The starting design is a 69-residue minibinder that lays its first helix and first strand against a UspA domain-containing protein from an unclassified Alicyclobacillus.

Target sequence: MKKILLATDGSDSAMHAASVANQWMEAWPEAKLEMVYVTQVYSAAVGSNISVDFAEELARDVEARFTAAFEGKLDRVAFSHVTDVASPAIVLSRIAEQDNFDMIIVGSHGRSAINRMVLGSVSHGLVNRAKVPVLVVRN

Starting binder sequence: SEELERFARALLRAFEREGLLEAIIVFLGESEAELLAANLPEFDVELFPEVEDGEPRYRVRAIPRSLRQ

Predicted complex (target, then binder):
Amino acid sequence: MKKILLATDGSDSAMHAASVANQWMEAWPEAKLEMVYVTQVYSAAVGSNISVDFAEELARDVEARFTAAFEGKLDRVAFSHVTDVASPAIVLSRIAEQDNFDMIIVGSHGRSAINRMVLGSVSHGLVNRAKVPVLVVRN
Amino acid sequence: SEELERFARALLRAFEREGLLEAIIVFLGESEAELLAANLPEFDVELFPEVEDGEPRYRVRAIPRSLRQ
């Protein structure tokens, strides 16, 4: 295990996934983690400086909060903000394959005890599209 | 299979230390899914074979038995 992708949308669910990723980095001291925050842009908003600036402000806030979860390991953690017209699941699956990630860690947006399988749109998309192991973390 | 054993131990620590209720692991081969389940005897483990165009994979759902009291 050398390279872990943590998918984040800045949510509390994603923060729980960050805590789990921290355990993986302890289990594999050689592993590096890349946190990827994807902003999906729509054609109507593409090319707007206001839309890009707002997305970058959100990304900085996400980076600061999630980086704090890896205190003591910051030399092994990187953060990337990606904007794309494609859905986050498509973008993350592409990054994981093209950049030779060993796995993806992602939070769940649902917690239904009845189903145990209630997934948000990103985690559901990754389960159906990724070509590397995906760990979905549910709290 | 040493990697899978380490993976199982990391998962156990996450359940014990991070308040995790459930983990879903996808994109495993059949033998990998079975070895992972064998290394998680303290868990209720369900294996779901999945077929997608061109690539077979398994979904593994694991819940610690200690949470099922």
């Amino acid at each position: 295990m050398k390279k872990i992708l943590l998918a984040t949308d800045g949510s509390d669910s994603a923060m729980h996934a960050a805590s789990v990723a921290n355990q993986w980095m302890e289990a594999w001291p050689e592993a590096k983690l890349e946190m990827v925050y994807v902003t999906q842009v729509y054609s109507a908003a593409v090319g707007s400086n206001i839309s890009v600036d707002f997305a970058e402000e959100l990304a900085r806030d996400v980076e600061a909060r999630f980086t704090a979860a890896f205190e003591g390991k910051l030399d092994r953690v990187a953060f990337s903000h990606v904007t794309d017209v494609a859905s986050p699941a498509i973008v993350l699956s592409r990054i994981a394959e093209q950049d030779n990630f060993d796995m993806i860690i992602v939070g769940s947006h649902g917690r239904s005890a009845i189903n145990r399988m209630v997934l948000g749109s990103v985690s559901h998309g990754l389960v159906n599209r990724a070509k590397v192991p995906v760990l979905v973390v549910r709290n | 299979s040493e990697e899978l054993e380490r993976f199982a131990r990391a998962l156990l620590r996450a359940f014990e230390r991070e308040g995790l209720l459930e983990a879903i692991i996808v994109f495993l081969g059949e033998s990998e899914a079975e070895l992972l389940a064998a290394n998680l005897p303290e868990f209720d483990v369900e294996l779901f074979p999945e077929v997608e165009d061109g690539e077979p994979r398994y979904r593994v759902r694991a819940i610690p038995r200690s949470l099922r009291q």

The binder's helix runs along a target helix, with binder F7, A10 and L11 gathered around target W24, and F7 also reaching target W28 and M103. The binder's strand pairs through its backbone with target V134, V136 and R138. All structures and binding effects described here come from prediction, and none has been measured.

The first mutant, E18->H, is favored by the calculation over the starting design. In the first helix, the glutamate touches target S19 and hydrogen bonds to target Q23, whereas the histidine rests against both S19 and V20. A ring plausibly covers this partly nonpolar patch better than a carboxylate does. This mutant becomes the reference, the best design so far, on which each new mutant is built and judged.

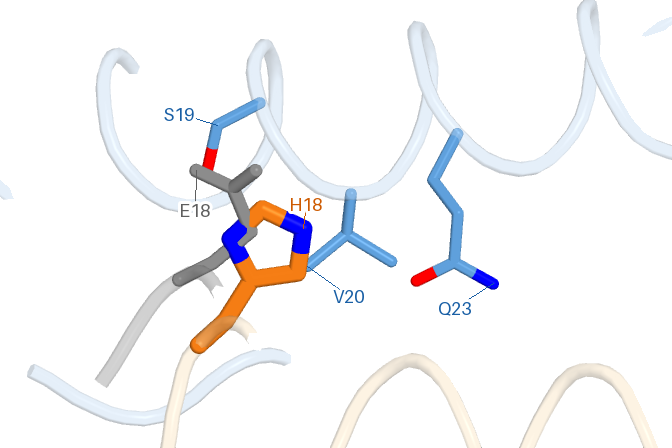
E18->H beside target S19, V20 and Q23, with the old side chain in gray, the new one in orange and target residues in blue. Only one of the repeated predictions is pictured each time, with dashes for its possible hydrogen bonds; the text counts only contacts that most of the models share.

The calculation favors A10->E, in the middle of the same helix. Alanine already meets target W24 and W28 and bonds to Q23 through its backbone. Glutamate keeps all this, reaches target A27 and adds a side-chain hydrogen bond to Q23. Its methylene groups can lie against the rings while its tip finds a polar partner. E10 joins H18 in the reference.

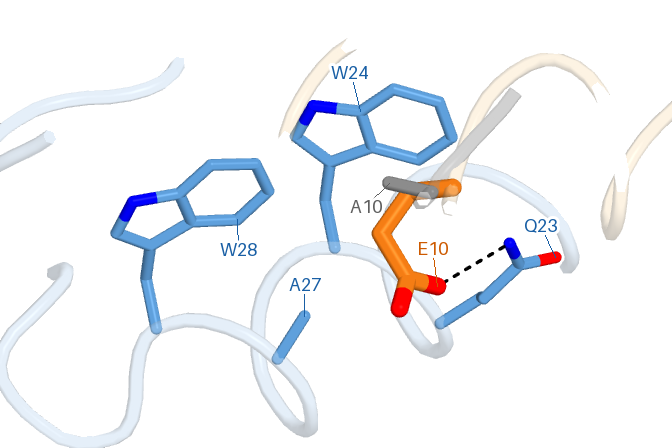
A10->E with target Q23, W24, A27 and W28.

H18->S is strongly disfavored. In the current reference, the histidine contacts target S19 and V20 and also hydrogen bonds to Q23. Serine holds no lasting contact, and the binder shifts on the target, probably because so short a side chain cannot anchor this end of the helix.

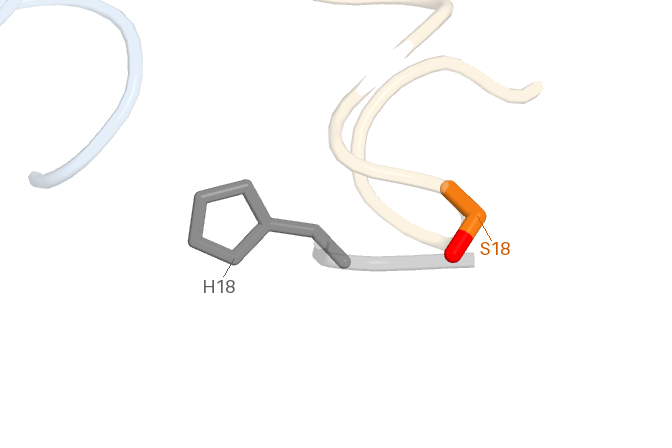
H18->S, with the old binder superimposed on the new pose and no target residue near enough to draw.

With H18->L, the calculation also comes out heavily against the mutant. It yields no reliable placement of the binder, so there are no new contacts to read. Leucine has bulk but cannot hydrogen bond to target Q23, which suggests that nonpolar contact alone is insufficient here.

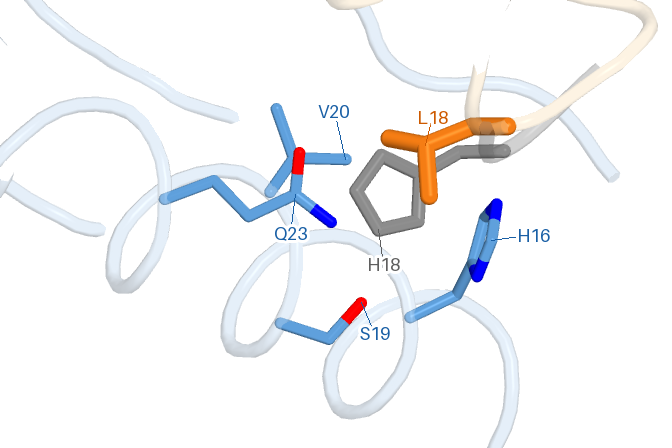
H18->L near target H16, S19, V20 and Q23.

The double mutant E10->V + I24->R is disfavored by a wide margin. Valine still touches target W24, A27 and W28 but gives up the hydrogen bonds to Q23. On the first strand, arginine keeps the isoleucine's contact with target V127 and its backbone bond to V134. Either the lost bonds or a charge placed beside a nonpolar valine could be responsible.

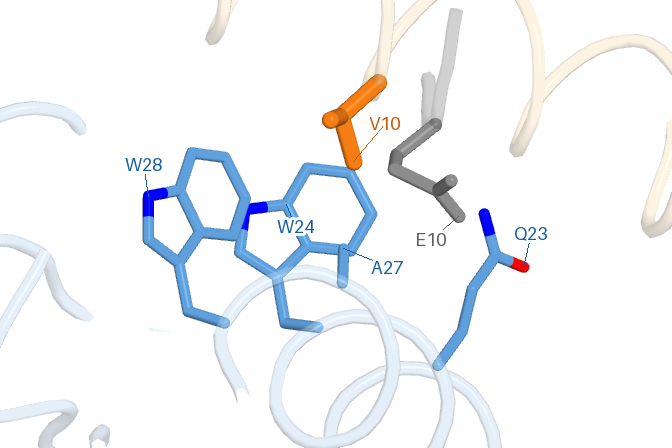
E10->V among target Q23, W24, A27 and W28.

A14->M, in the first helix, is disfavored by the calculation. Alanine touches target W24, and methionine extends that contact to Q23. Meanwhile, binder E10 loses its hydrogen bonds to target Q23, and binder E3 loses its bond to target W28. The larger side chain seems to gain contact at its neighbors' expense.

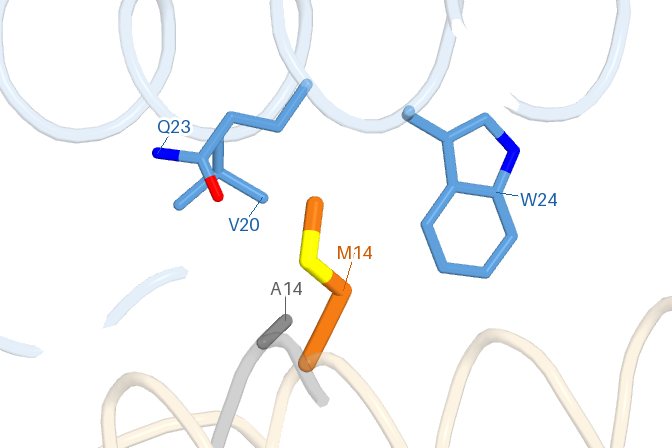
A14->M beside target V20, Q23 and W24.

The calculation is essentially indifferent to L20->Q, in the loop after the first helix. Both residues bond to target R138 backbone to backbone, an interaction that needs no particular side chain. A new backbone hydrogen bond from binder H18 to target N139 brings no evident advantage, and the reference keeps L20.

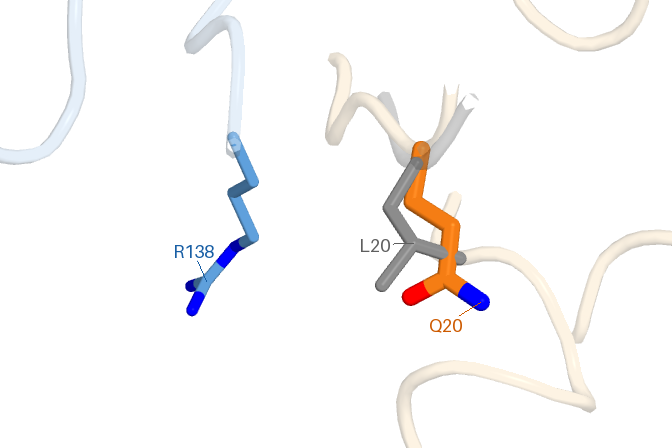
L20->Q next to target R138.

E22->D + I24->Y, both on the first strand, is strongly disfavored. In the reference, binder E22 pairs with target V136 and forms a salt bridge with R138, while binder I24 touches target V127 and pairs with V134. The mutant cannot be placed with confidence. Aspartate may be too short for the salt bridge, or tyrosine too bulky for the site, but the two effects cannot be separated.

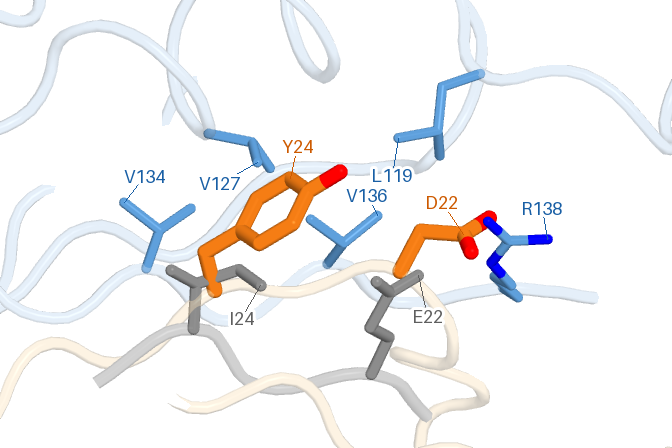
E22->D + I24->Y superimposed on the earlier pose, with target L119, V127, V134, V136 and R138.

For L11->P, the result is sharply unfavorable. The leucine only grazes target W24 and L135, yet the mutant has no dependable binding pose. Proline lacks the backbone NH that a helix needs, so the likely damage is to the first helix itself.

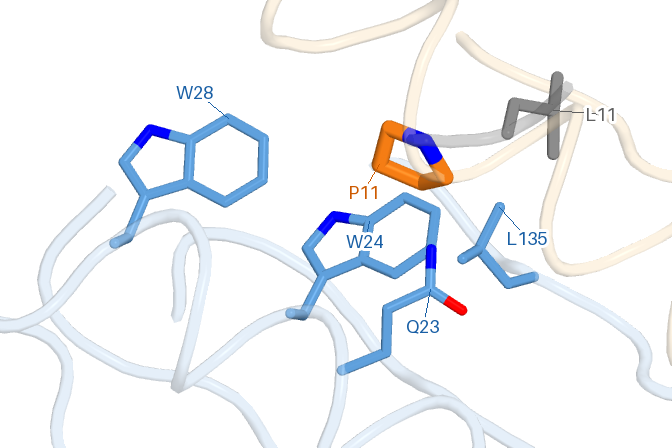
L11->P overlaid on the earlier pose, with target Q23, W24, W28 and L135.

The charge reversal E10->K is heavily disfavored. Where glutamate bonds to target Q23 and lies against W24, A27 and W28, lysine gives no trustworthy complex. It too has a long aliphatic stem, so its positive tip or extra reach is the more probable problem.

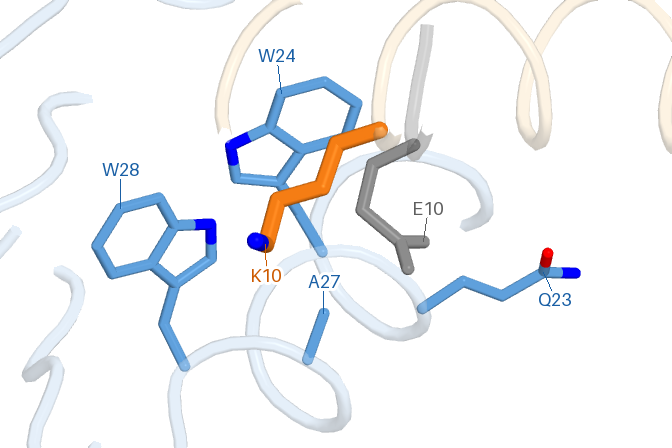
E10->K with target Q23, W24, A27 and W28.

The calculation strongly disfavors R6->Q + E10->R. Binder R6 normally rests on target W28, one helical turn from E10, and with both replaced the pose is uncertain. This agrees with position 10 tolerating positive charge poorly, although the loss of R6 may contribute.

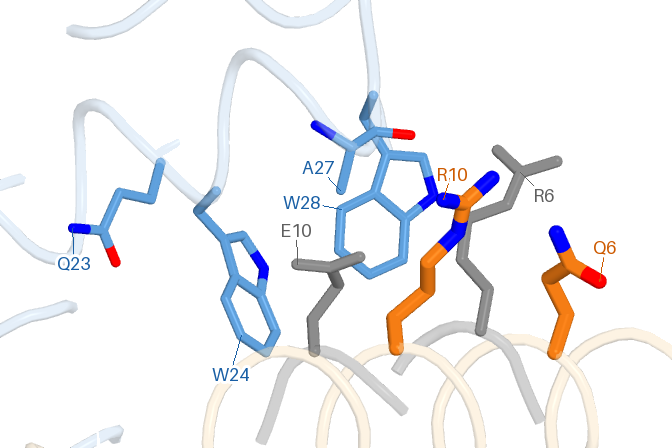
R6->Q + E10->R near target Q23, W24, A27 and W28.

E10->A + I24->V is neither favored nor disfavored, and the reference stands. Alanine retains contact with target W24 and W28 but loses Q23 and A27. Valine, branched and nonpolar like isoleucine, preserves the interactions with target V127 and V134. Since glutamate outperforms alanine as a single mutation, something may compensate here, perhaps the valine or the new hydrogen bonds from binder R6 and H18 to target A27 and N139.

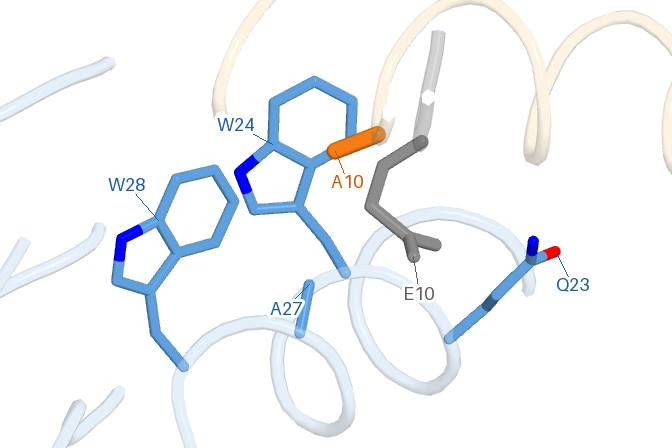
E10->A beside target Q23, W24, A27 and W28.

On the first strand, A23->I is disfavored. Alanine only brushes target V134 and L135, and isoleucine adds just a glancing contact with V136. The backbone bonds from binder L20 to target R138 and from binder E22 to target V136 disappear, suggesting that the added bulk disturbs the strand pairing.

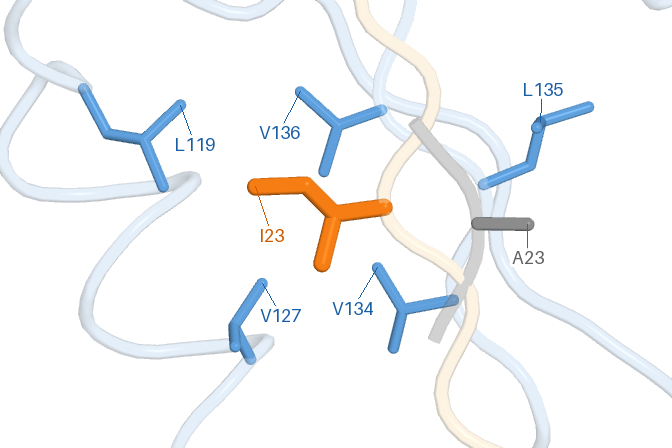
A23->I with target L119, V127, V134, L135 and V136.

The calculation disfavors E3->A, near the start of the first helix. Glutamate hydrogen bonds to target W28, whose indole NH is a natural donor for a carboxylate. Alanine makes no persistent contact, and that missing bond is the simplest explanation.

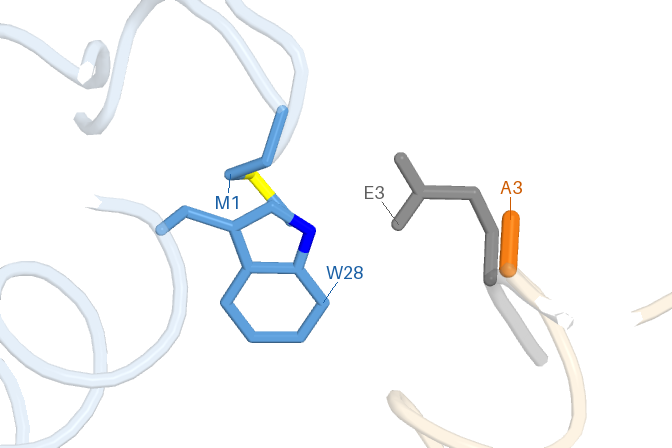
E3->A near target M1 and W28.

E10->A + H18->D is disfavored as well. Alanine now touches only target W24. Aspartate keeps a hydrogen bond to target Q23 but trades S19 and V20 for target H16. Both positions give up contacts along the target helix, so neither mutation can take the blame alone.

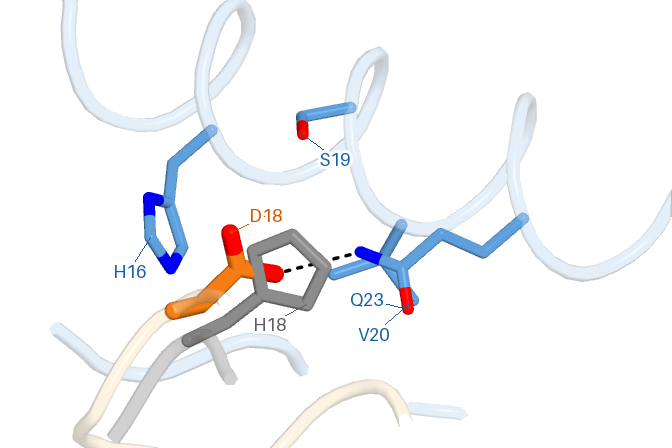
H18->D among target H16, S19, V20 and Q23.

D53->N + R59->Y is strongly favored by the calculation and becomes the reference. Neither original residue holds a stable contact with the target. The asparagine, in a loop, just grazes target N128, while the tyrosine, on the third strand, lies against target V127 and hydrogen bonds to its backbone. The binder also shifts: its L20 now meets target V20 and V137, while the backbone bonds of binder L20 and E22 to target R138 and V136, respectively, are lost. Tyrosine's ring and hydroxyl offer an attractive explanation for the gain, but neither mutation is tested alone.

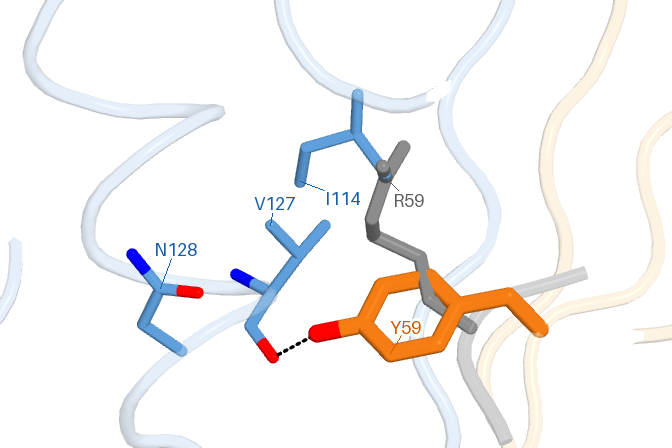
R59->Y with target I114, V127 and N128, the old binder superimposed on the new pose.

The best design overall therefore carries A10->E + E18->H + D53->N + R59->Y. The calculation favors it greatly over the start and predicts its interface with confidence.

Final binder sequence: SEELERFARELLRAFERHGLLEAIIVFLGESEAELLAANLPEFDVELFPEVENGEPRYYVRAIPRSLRQ

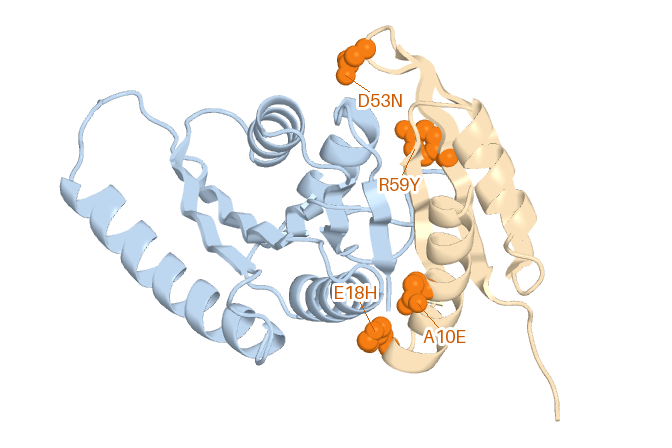
The final complex, with the target in pale blue, the binder in pale orange and the side chains that differ from the start as orange spheres.

Against this target, the predictions favor a helix that combines packing with hydrogen bonds. Binder F7 and L11 supply nonpolar contact around target W24, and binder E3 supplies an acceptor for target W28. Position 10 does well with glutamate, which reaches target Q23, although alanine is tolerated alongside binder V24. Position 18 does best with histidine, which can both cover target S19 and V20 and bond to Q23.

They also favor a first strand whose backbone pairs with the target from V134 to R138, with glutamate at binder position 22 for the salt bridge, a small residue at 23 and a branched nonpolar one at 24. Binder position 20 is more forgiving, accepting leucine or glutamine. Tyrosine at 59 together with asparagine at 53 adds contact around target V127 and N128. The changes to avoid, by these predictions, are positive charge at binder position 10, serine or leucine at 18, alanine at 3, extra bulk at 14 or 23, and proline within the helix. Arginine or tyrosine at 24 and aspartate at 22 are also suspect, though each appears only in a disfavored double mutant.